Researcher: The target is a predicted nucleic acid-binding protein containing a PIN domain: MRLMIDTNIVLDVLLEREPFYTNSKAVLDLCEGRKINGFISASTATDIFYLVRKSLQSTDEAYKALGNILNIVKILTVTNDDVNSAFVQRAHDFEDCLLATCAKSNKCDGIVTRNKKDFLSFGVTLYSPEEIVGLIT

The starting design is a 91-residue minibinder: SIMVLLISLFVKAVELEAEEVIRSGSKKAFREAIERARRKYKRYRKEVEERERRNGSSPELREARRLLREAARAIRKFIRDFRREVPRRRQ

A model of the two together, with the target as the first chain:
Amino acid sequence: MRLMIDTNIVLDVLLEREPFYTNSKAVLDLCEGRKINGFISASTATDIFYLVRKSLQSTDEAYKALGNILNIVKILTVTNDDVNSAFVQRAHDFEDCLLATCAKSNKCDGIVTRNKKDFLSFGVTLYSPEEIVGLIT
Amino acid sequence: SIMVLLISLFVKAVELEAEEVIRSGSKKAFREAIERARRKYKRYRKEVEERERRNGSSPELREARRLLREAARAIRKFIRDFRREVPRRRQ
Repeated sequence: MRLMIDTNIVLDVLLEREPFYTNSKAVLDLCEGRKINGFISASTATDIFYLVRKSLQSTDEAYKALGNILNIVKILTVTNDDVNSAFVQRAHDFEDCLLATCAKSNKCDGIVTRNKKDFLSFGVTLYSPEEIVGLIT
Repeated sequence: SIMVLLISLFVKAVELEAEEVIRSGSKKAFREAIERARRKYKRYRKEVEERERRNGSSPELREARRLLREAARAIRKFIRDFRREVPRRRQ
């Protein structure tokens, strides 16, 4: 299964955000174990770097954390066609529209998110962390 | 490994927070920081023990154990340094 992993799933784990941590970590554990072929956006990668550098006041720790995440998931490829396709849809939230468009163009089977409302309009299958954990295990 | 990453980040976070709390001199901040650190340590240790039970030993789990020992040492050092560097109460 190829799944786009929403930024908040990764942040739940890195920030240990309750009550979401356990199921969000289980999703990343499935990516690490190759049960899921996980993908994140480039903006998620930058958010991870910024968060760790700020929290630990260390560029080196930020690169270490990002490097570990990149060993577990791949980056969604974004093309000119993806951006143009998202633009012509005129969605209220361009970023979410672009993410859904990229998930489709990267042949993802769905998006894992705690906030399904953010993606309802874009014709992509949506999974909560709990649903994915239940489906795969 | 996510587990190894998280424990590694935890060790660094304890070291950083120790410097900040000692600089502040706050006994309340010290108690709260130690309580949080011990809860996190216990949670990571439980996860490592659970994985060892399911899957046996591995290089990943050995590294996690090494990092847990580093975390325990960091917590003990934090306690020692706070007691040494923040004014001790006179009885």

Where do they meet?

Modeller: The site is mostly helical. Binder helix 1 lays Ile2, Leu5, Leu6, Lys12 and Leu16 along a largely nonpolar strip that includes target Val13, Leu14, Leu28, Leu56, Ala65 and Ile72. Helix 2 supplies polar partners: binder Lys40, Arg43 and Tyr44 reach Glu16 in a target loop, while binder Glu47 and Arg51 pair with target Lys25 and Asp29, respectively. Every structure and outcome here reflects how a prediction model sees the interface, and none is a laboratory measurement.

Researcher: What does L5R do in binder helix 1?

Modeller: It is predicted to be harmless, with no gain either. Binder Leu5 rests against target Ala65 and Asn68. Arginine keeps those contacts, adds target Lys64 and hydrogen-bonds to Asn68. Its long stem probably substitutes for leucine. The starting design remains the running best.

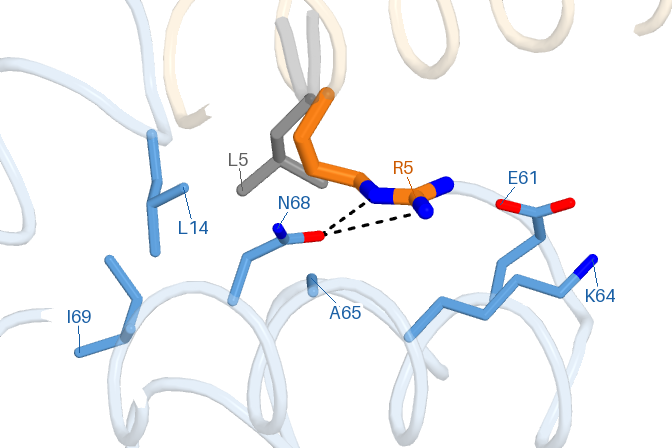
L5R near target Lys64, Ala65 and Asn68, with the old side chain gray, the new one orange and target residues blue. These views use one predicted model apiece and draw its polar contacts as dashes; some don't hold up in repeat predictions, and the text doesn't count them.

Researcher: And I2W, near the start of that helix?

Modeller: This mutant is far less likely to bind, by the model. Binder Ile2 sits against target Lys25, Leu28 and Ile72, with a backbone hydrogen bond to Glu32. With tryptophan, the binder cannot be placed reliably, perhaps because the ring system is too large for that space.

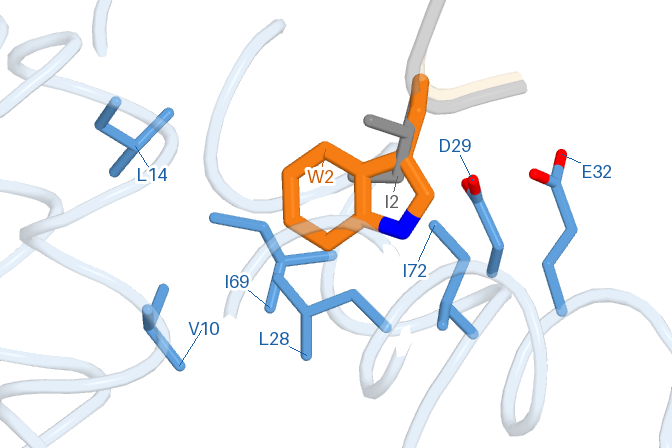
I2W with target Leu28, Glu32 and Ile72.

Researcher: What about I2L?

Modeller: That is predicted to boost binding, and it becomes the running best. Leucine keeps the contacts with target Leu28, Ile72 and Glu32, though not Lys25 in this prediction, and binder Glu47 gains a hydrogen bond to target Tyr21. Leucine and isoleucine are the same size, so the different branching may simply fit better.

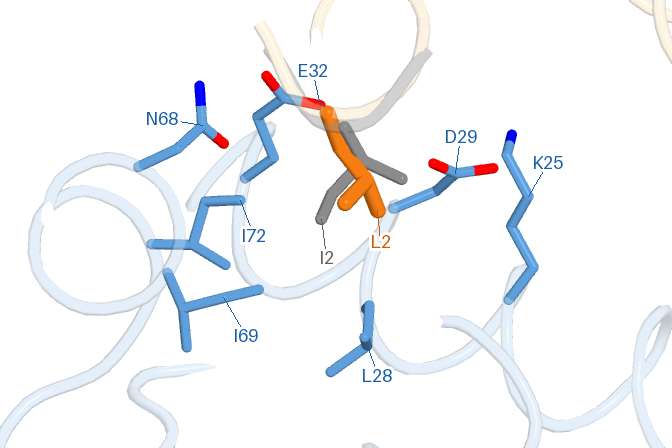
I2L among target Lys25, Leu28, Glu32 and Ile72.

Researcher: With I2L carried forward, how does L6K fare?

Modeller: The modelled interaction gets much weaker. Binder Leu6 lies against target Val13 and Lys25, whereas the lysine mutant has no dependable placement. A positive charge is probably costly between a nonpolar side chain and another lysine.

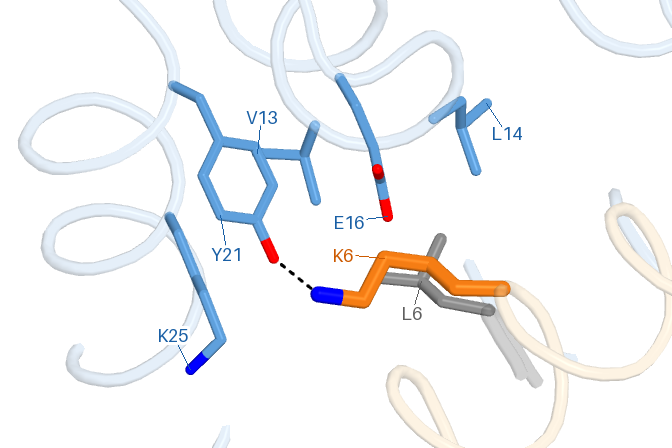
L6K beside target Val13, Leu14, Tyr21 and Lys25.

Researcher: What happens with E47L, on helix 2?

Modeller: It is a far poorer predicted binder. Binder Glu47 forms a salt bridge with target Lys25, and both touches and hydrogen-bonds to target Tyr21. Leucine only grazes Lys25. This spot appears to need the carboxylate's polar pairing, which a hydrocarbon cannot supply.

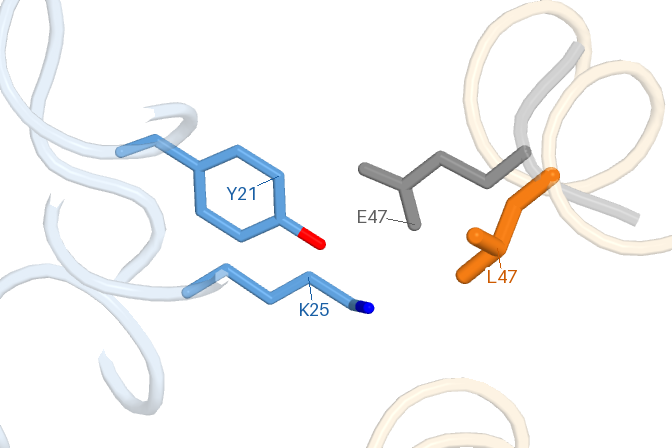
E47L with target Tyr21 and Lys25.

Researcher: And R43Y, one helical turn away?

Modeller: The mutation is predicted to be very harmful. Binder Arg43 makes salt bridges to target Glu16 and Glu18 and leans on Tyr21. With tyrosine, the model settles on no trustworthy arrangement, plausibly because the acidic loop has lost a positive partner.

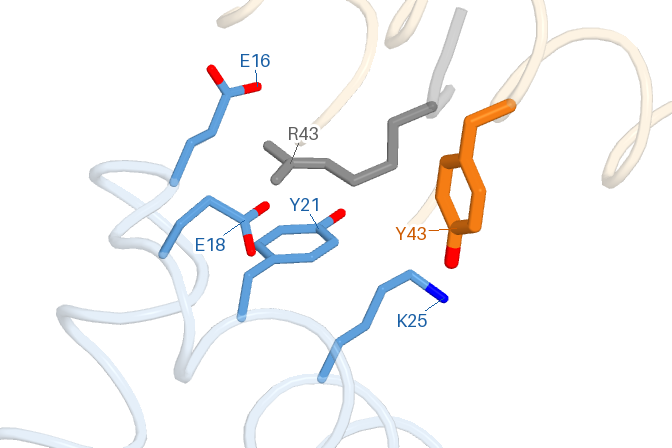
R43Y near target Glu16, Glu18 and Tyr21.

Researcher: Back on helix 1, what does L16V do?

Modeller: It is predicted to be helpful, making I2L/L16V the running best. Valine touches target Leu56 and Gln57, just as leucine does. Elsewhere, target Tyr21 gains contact with binder Leu6 and loses its hydrogen bond to binder Glu47. The shorter side chain may sit more comfortably, but the contacts do not clearly explain the gain.

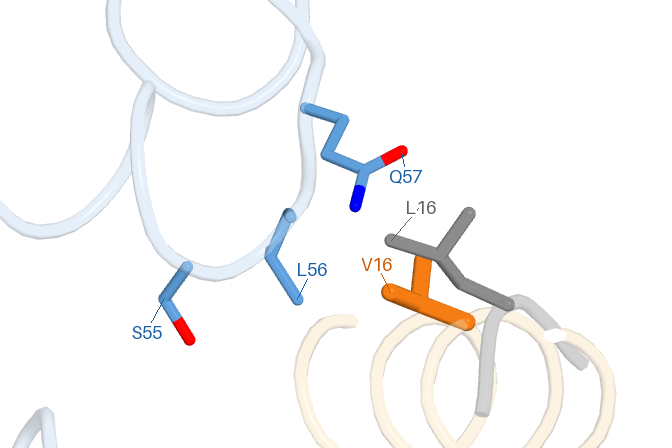
L16V alongside target Ser55, Leu56 and Gln57.

Researcher: How does R43Y behave on this new background?

Modeller: It is predicted to diminish binding sharply. Tyrosine only brushes target Tyr21 and Lys25, and arginine's salt bridges to target Glu16 and Glu18 are gone. Helix 1 changes too: binder Leu2 loses target Lys25, binder Leu6 loses target Leu14, and binder Leu5 trades target Lys64 for Ile69. An aromatic ring seems a poor substitute for the charge on either background.

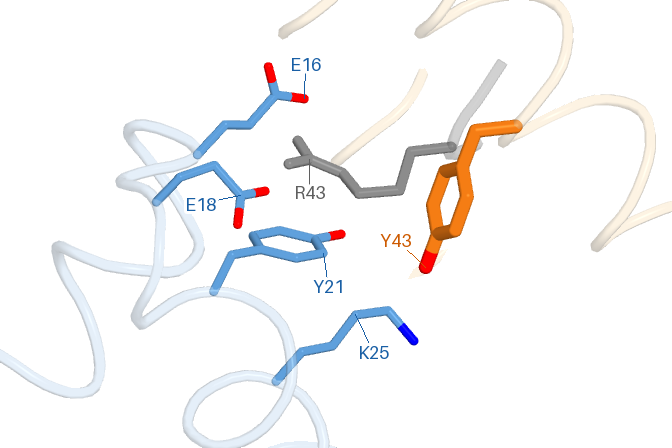
R43Y with target Glu16, Glu18, Tyr21 and Lys25.

Researcher: What about K46A, on helix 2?

Modeller: Predicted binding is about unchanged, and the mutation is not kept. Neither lysine nor alanine consistently reaches the target, which probably explains the tolerance. Binder Leu6 loses its contact with target Tyr21 at no evident cost.

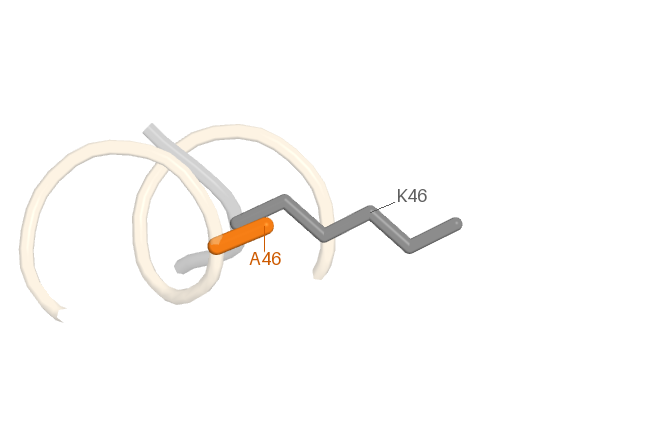
K46A, with no target residue near enough to be drawn.

Researcher: And S1Y, at the binder's N-terminus?

Modeller: By the model, this mutant is much less likely to bind. Binder Ser1 only skims target Glu32 and Asn68. Tyrosine makes a backbone hydrogen bond to Glu32 and lies against target Asn71 and Ile72. Some contacts also appear elsewhere, but target Lys64 loses both binder Leu5 and its hydrogen bond with binder Ser8, and target Tyr21 loses binder Leu6. The ring may gain its own contacts by nudging helix 1 out of position.

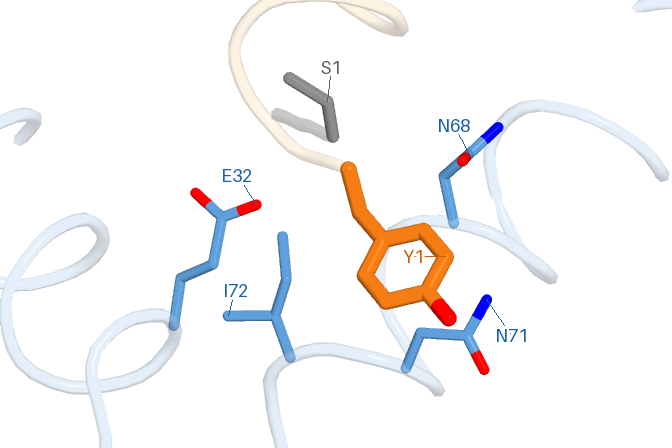
S1Y near target Glu32, Asn68, Asn71 and Ile72.

Researcher: How does L9K compare with the running best?

Modeller: It is a much poorer predicted binder. Both side chains reach from helix 1 to target Leu56, but the mutant loses the hydrogen bonds from binder Leu2 to target Glu32 and from binder Ser8 to target Lys64, plus binder Leu6's contact with target Leu14. New helix 2 contacts with target Tyr21 and Glu32 do not compensate. A charge in the nonpolar face probably disturbs how helix 1 sits.

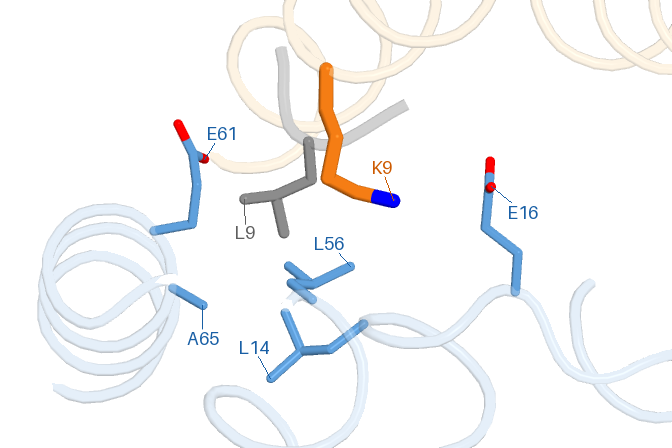
L9K among target Leu14, Leu56, Glu61 and Ala65.

Researcher: What does L2W give?

Modeller: A far weaker modelled interaction. In the running best, binder Leu2 nestles against target Lys25, Leu28 and Ile72 and keeps the backbone hydrogen bond to Glu32. Tryptophan again leaves the binder without a reliable position, which supports the idea of a size limit.

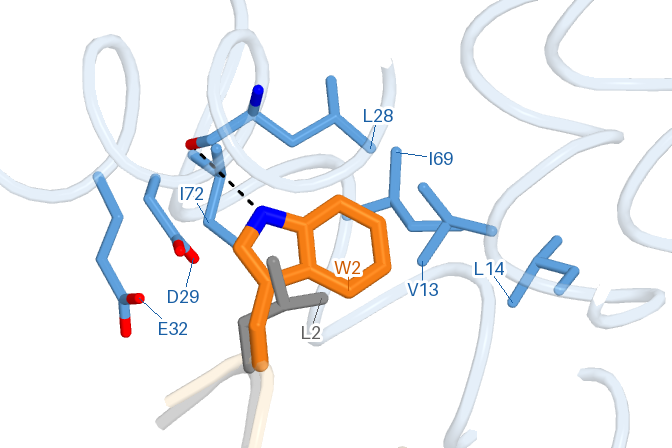
L2W with target Leu14, Leu28, Glu32 and Ile72.

Researcher: And R43V?

Modeller: Valine is predicted to diminish binding greatly. Where binder Arg43 reaches target Glu16, Glu18 and Tyr21, valine makes no lasting contact, and binder Leu6 also loses Tyr21. It seems to lack both the length and the charge this position needs.

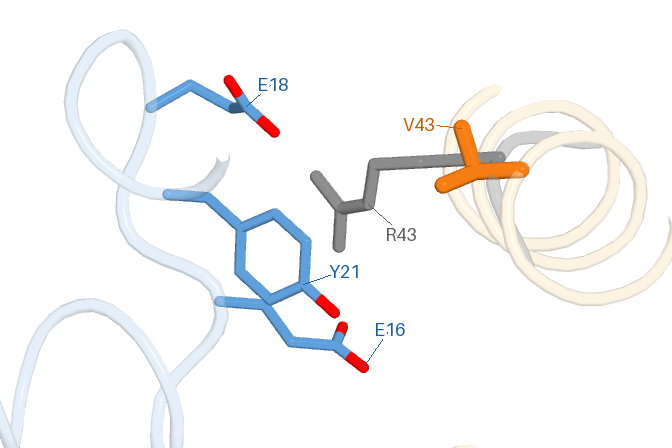
R43V with target Glu16, Glu18 and Tyr21.

Researcher: What about E47I?

Modeller: That is predicted to be severely harmful. Binder Glu47 pairs with target Lys25 while lying near target Asp29, which is also negative. Isoleucine would remove that possible repulsion, yet the mutant cannot be docked with confidence. Together with E47L, this suggests the salt bridge is worth more than the nearby charge costs.

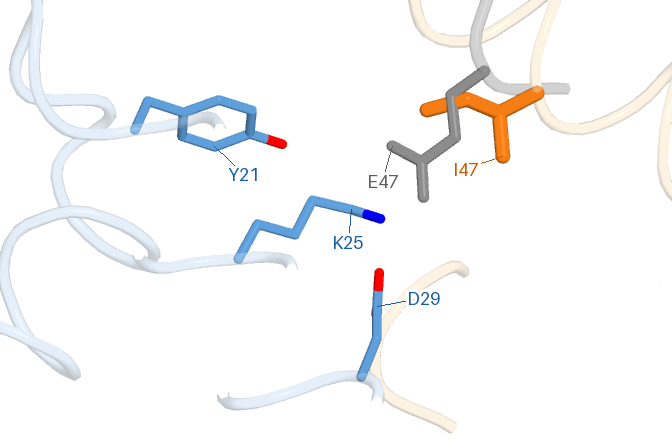
E47I near target Tyr21, Lys25 and Asp29.

Researcher: How does V16H fare?

Modeller: The modelled interaction gets weaker, so valine stays. Binder Val16 touches target Leu56 and Gln57, while histidine keeps only Gln57. Binder Glu47 gains contacts, but binder Leu2, Leu5 and Leu6 lose target Lys25, Lys64 and Leu14, respectively. A larger, polar ring probably suits target Leu56 less well than a compact hydrocarbon.

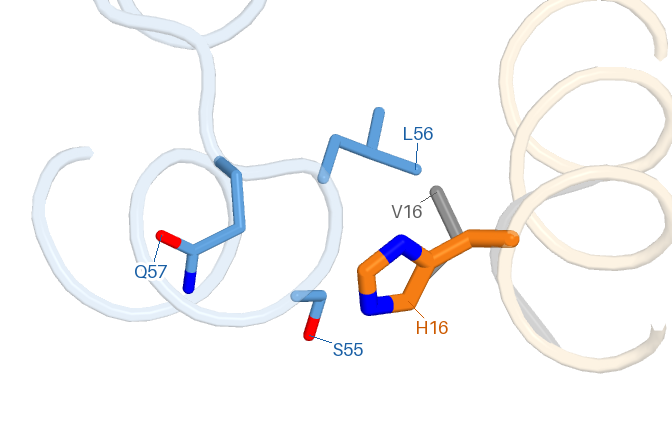
V16H beside target Ser55, Leu56 and Gln57.

Researcher: And Y44H, on helix 2?

Modeller: It is predicted to boost binding greatly, and I2L/L16V/Y44H becomes the running best. Binder Tyr44 hydrogen-bonds to target Glu16 and presses against it, while histidine keeps just the hydrogen bond. Binder Lys40 loses its salt bridge to that glutamate, and binder Ser8 its hydrogen bond to target Lys64. The smaller ring might bond with less crowding, but the contacts alone do not account for so large a gain.

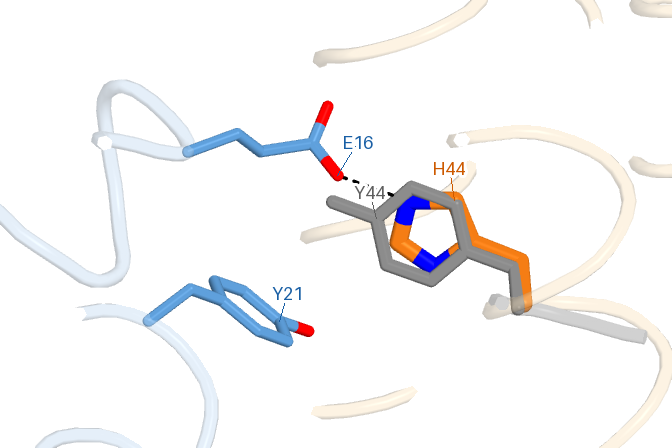
Y44H with target Glu16 and Tyr21.

Researcher: From there, what does R43K do?

Modeller: The mutant is less likely to bind, by the model. Lysine retains arginine's salt bridge to target Glu18 and its contact with Tyr21, but loses target Glu16, which pairs with binder Lys40 again. Charge alone seems insufficient: arginine's broad guanidinium group may span the glutamates in a way lysine's amine cannot.

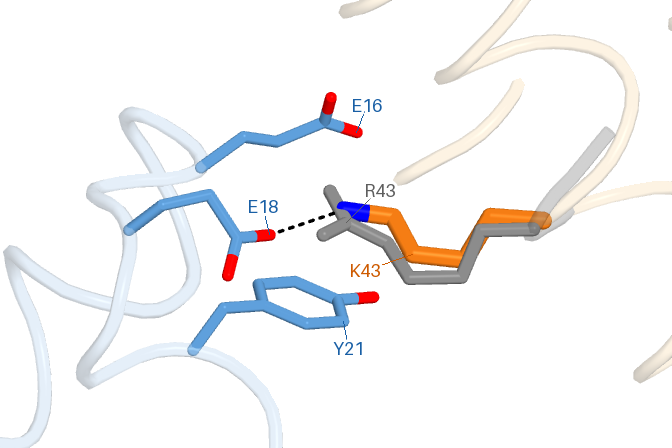
R43K near target Glu16, Glu18 and Tyr21.

Researcher: What about A37S, earlier in that helix?

Modeller: It is predicted to be neutral, and the running best keeps alanine. Neither side chain has a persistent target partner, so the added hydroxyl probably has little to act on.

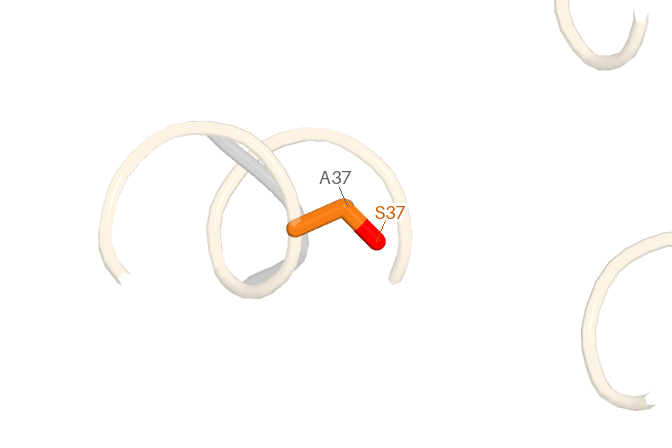
A37S, with no target residue within drawing distance.

Researcher: And K12M, on helix 1?

Modeller: It is a poorer predicted binder. Methionine touches target Leu56 and Glu61 just as binder Lys12 does, so the contacts leave the drop unexplained. One possibility is that lysine benefits from a general attraction to Glu61, even without a salt bridge.

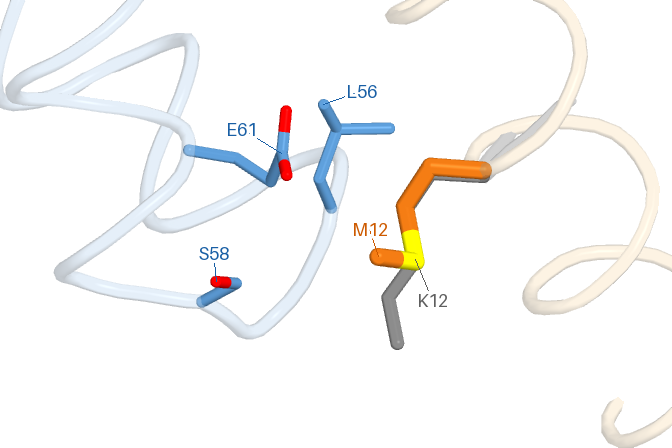
K12M alongside target Leu56, Ser58 and Glu61.

Researcher: Which design ranks highest overall?

Modeller: I2L/L16V/Y44H, a far better predicted binder than the start, with a confidently modelled interface. Its sequence is: SLMVLLISLFVKAVEVEAEEVIRSGSKKAFREAIERARRKYKRHRKEVEERERRNGSSPELREARRLLREAARAIRKFIRDFRREVPRRRQ

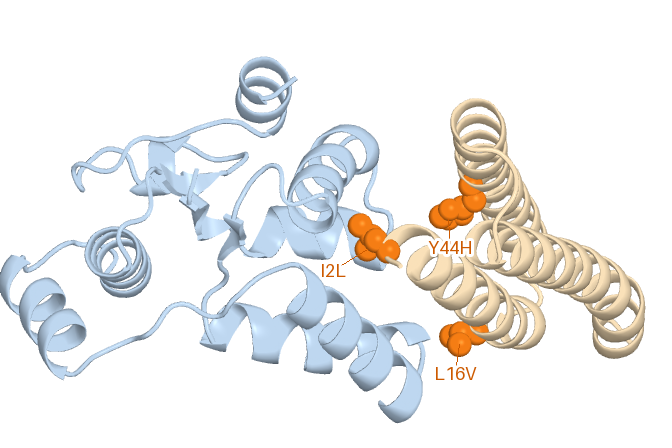
The whole final complex, with the target pale blue, the binder pale orange and side chains that differ from the start as orange spheres.

Researcher: So what does this target want from a binder?

Modeller: On helix 1, the predictions favor modestly sized aliphatic side chains: binder Leu2 against target Leu28 and Ile72, binder Leu6 against target Val13 and Leu14, and binder Leu9 and Val16 against target Leu56. Lysine is preferred to methionine at binder position 12, near target Glu61.

On helix 2, they favor matched polar partners: binder Arg43 across target Glu16 and Glu18, binder His44 hydrogen-bonded to target Glu16, and binder Glu47 paired with target Lys25. Binder positions 5, 37 and 46 tolerate the substitutions described, without benefit.

They argue against bulky aromatics at binder positions 1 and 2, lysine at 6 or 9, histidine at 16, and uncharged replacements at 43 or 47. Extra contacts are no assurance of better predicted binding, and the size and charge of each side chain appear to matter more.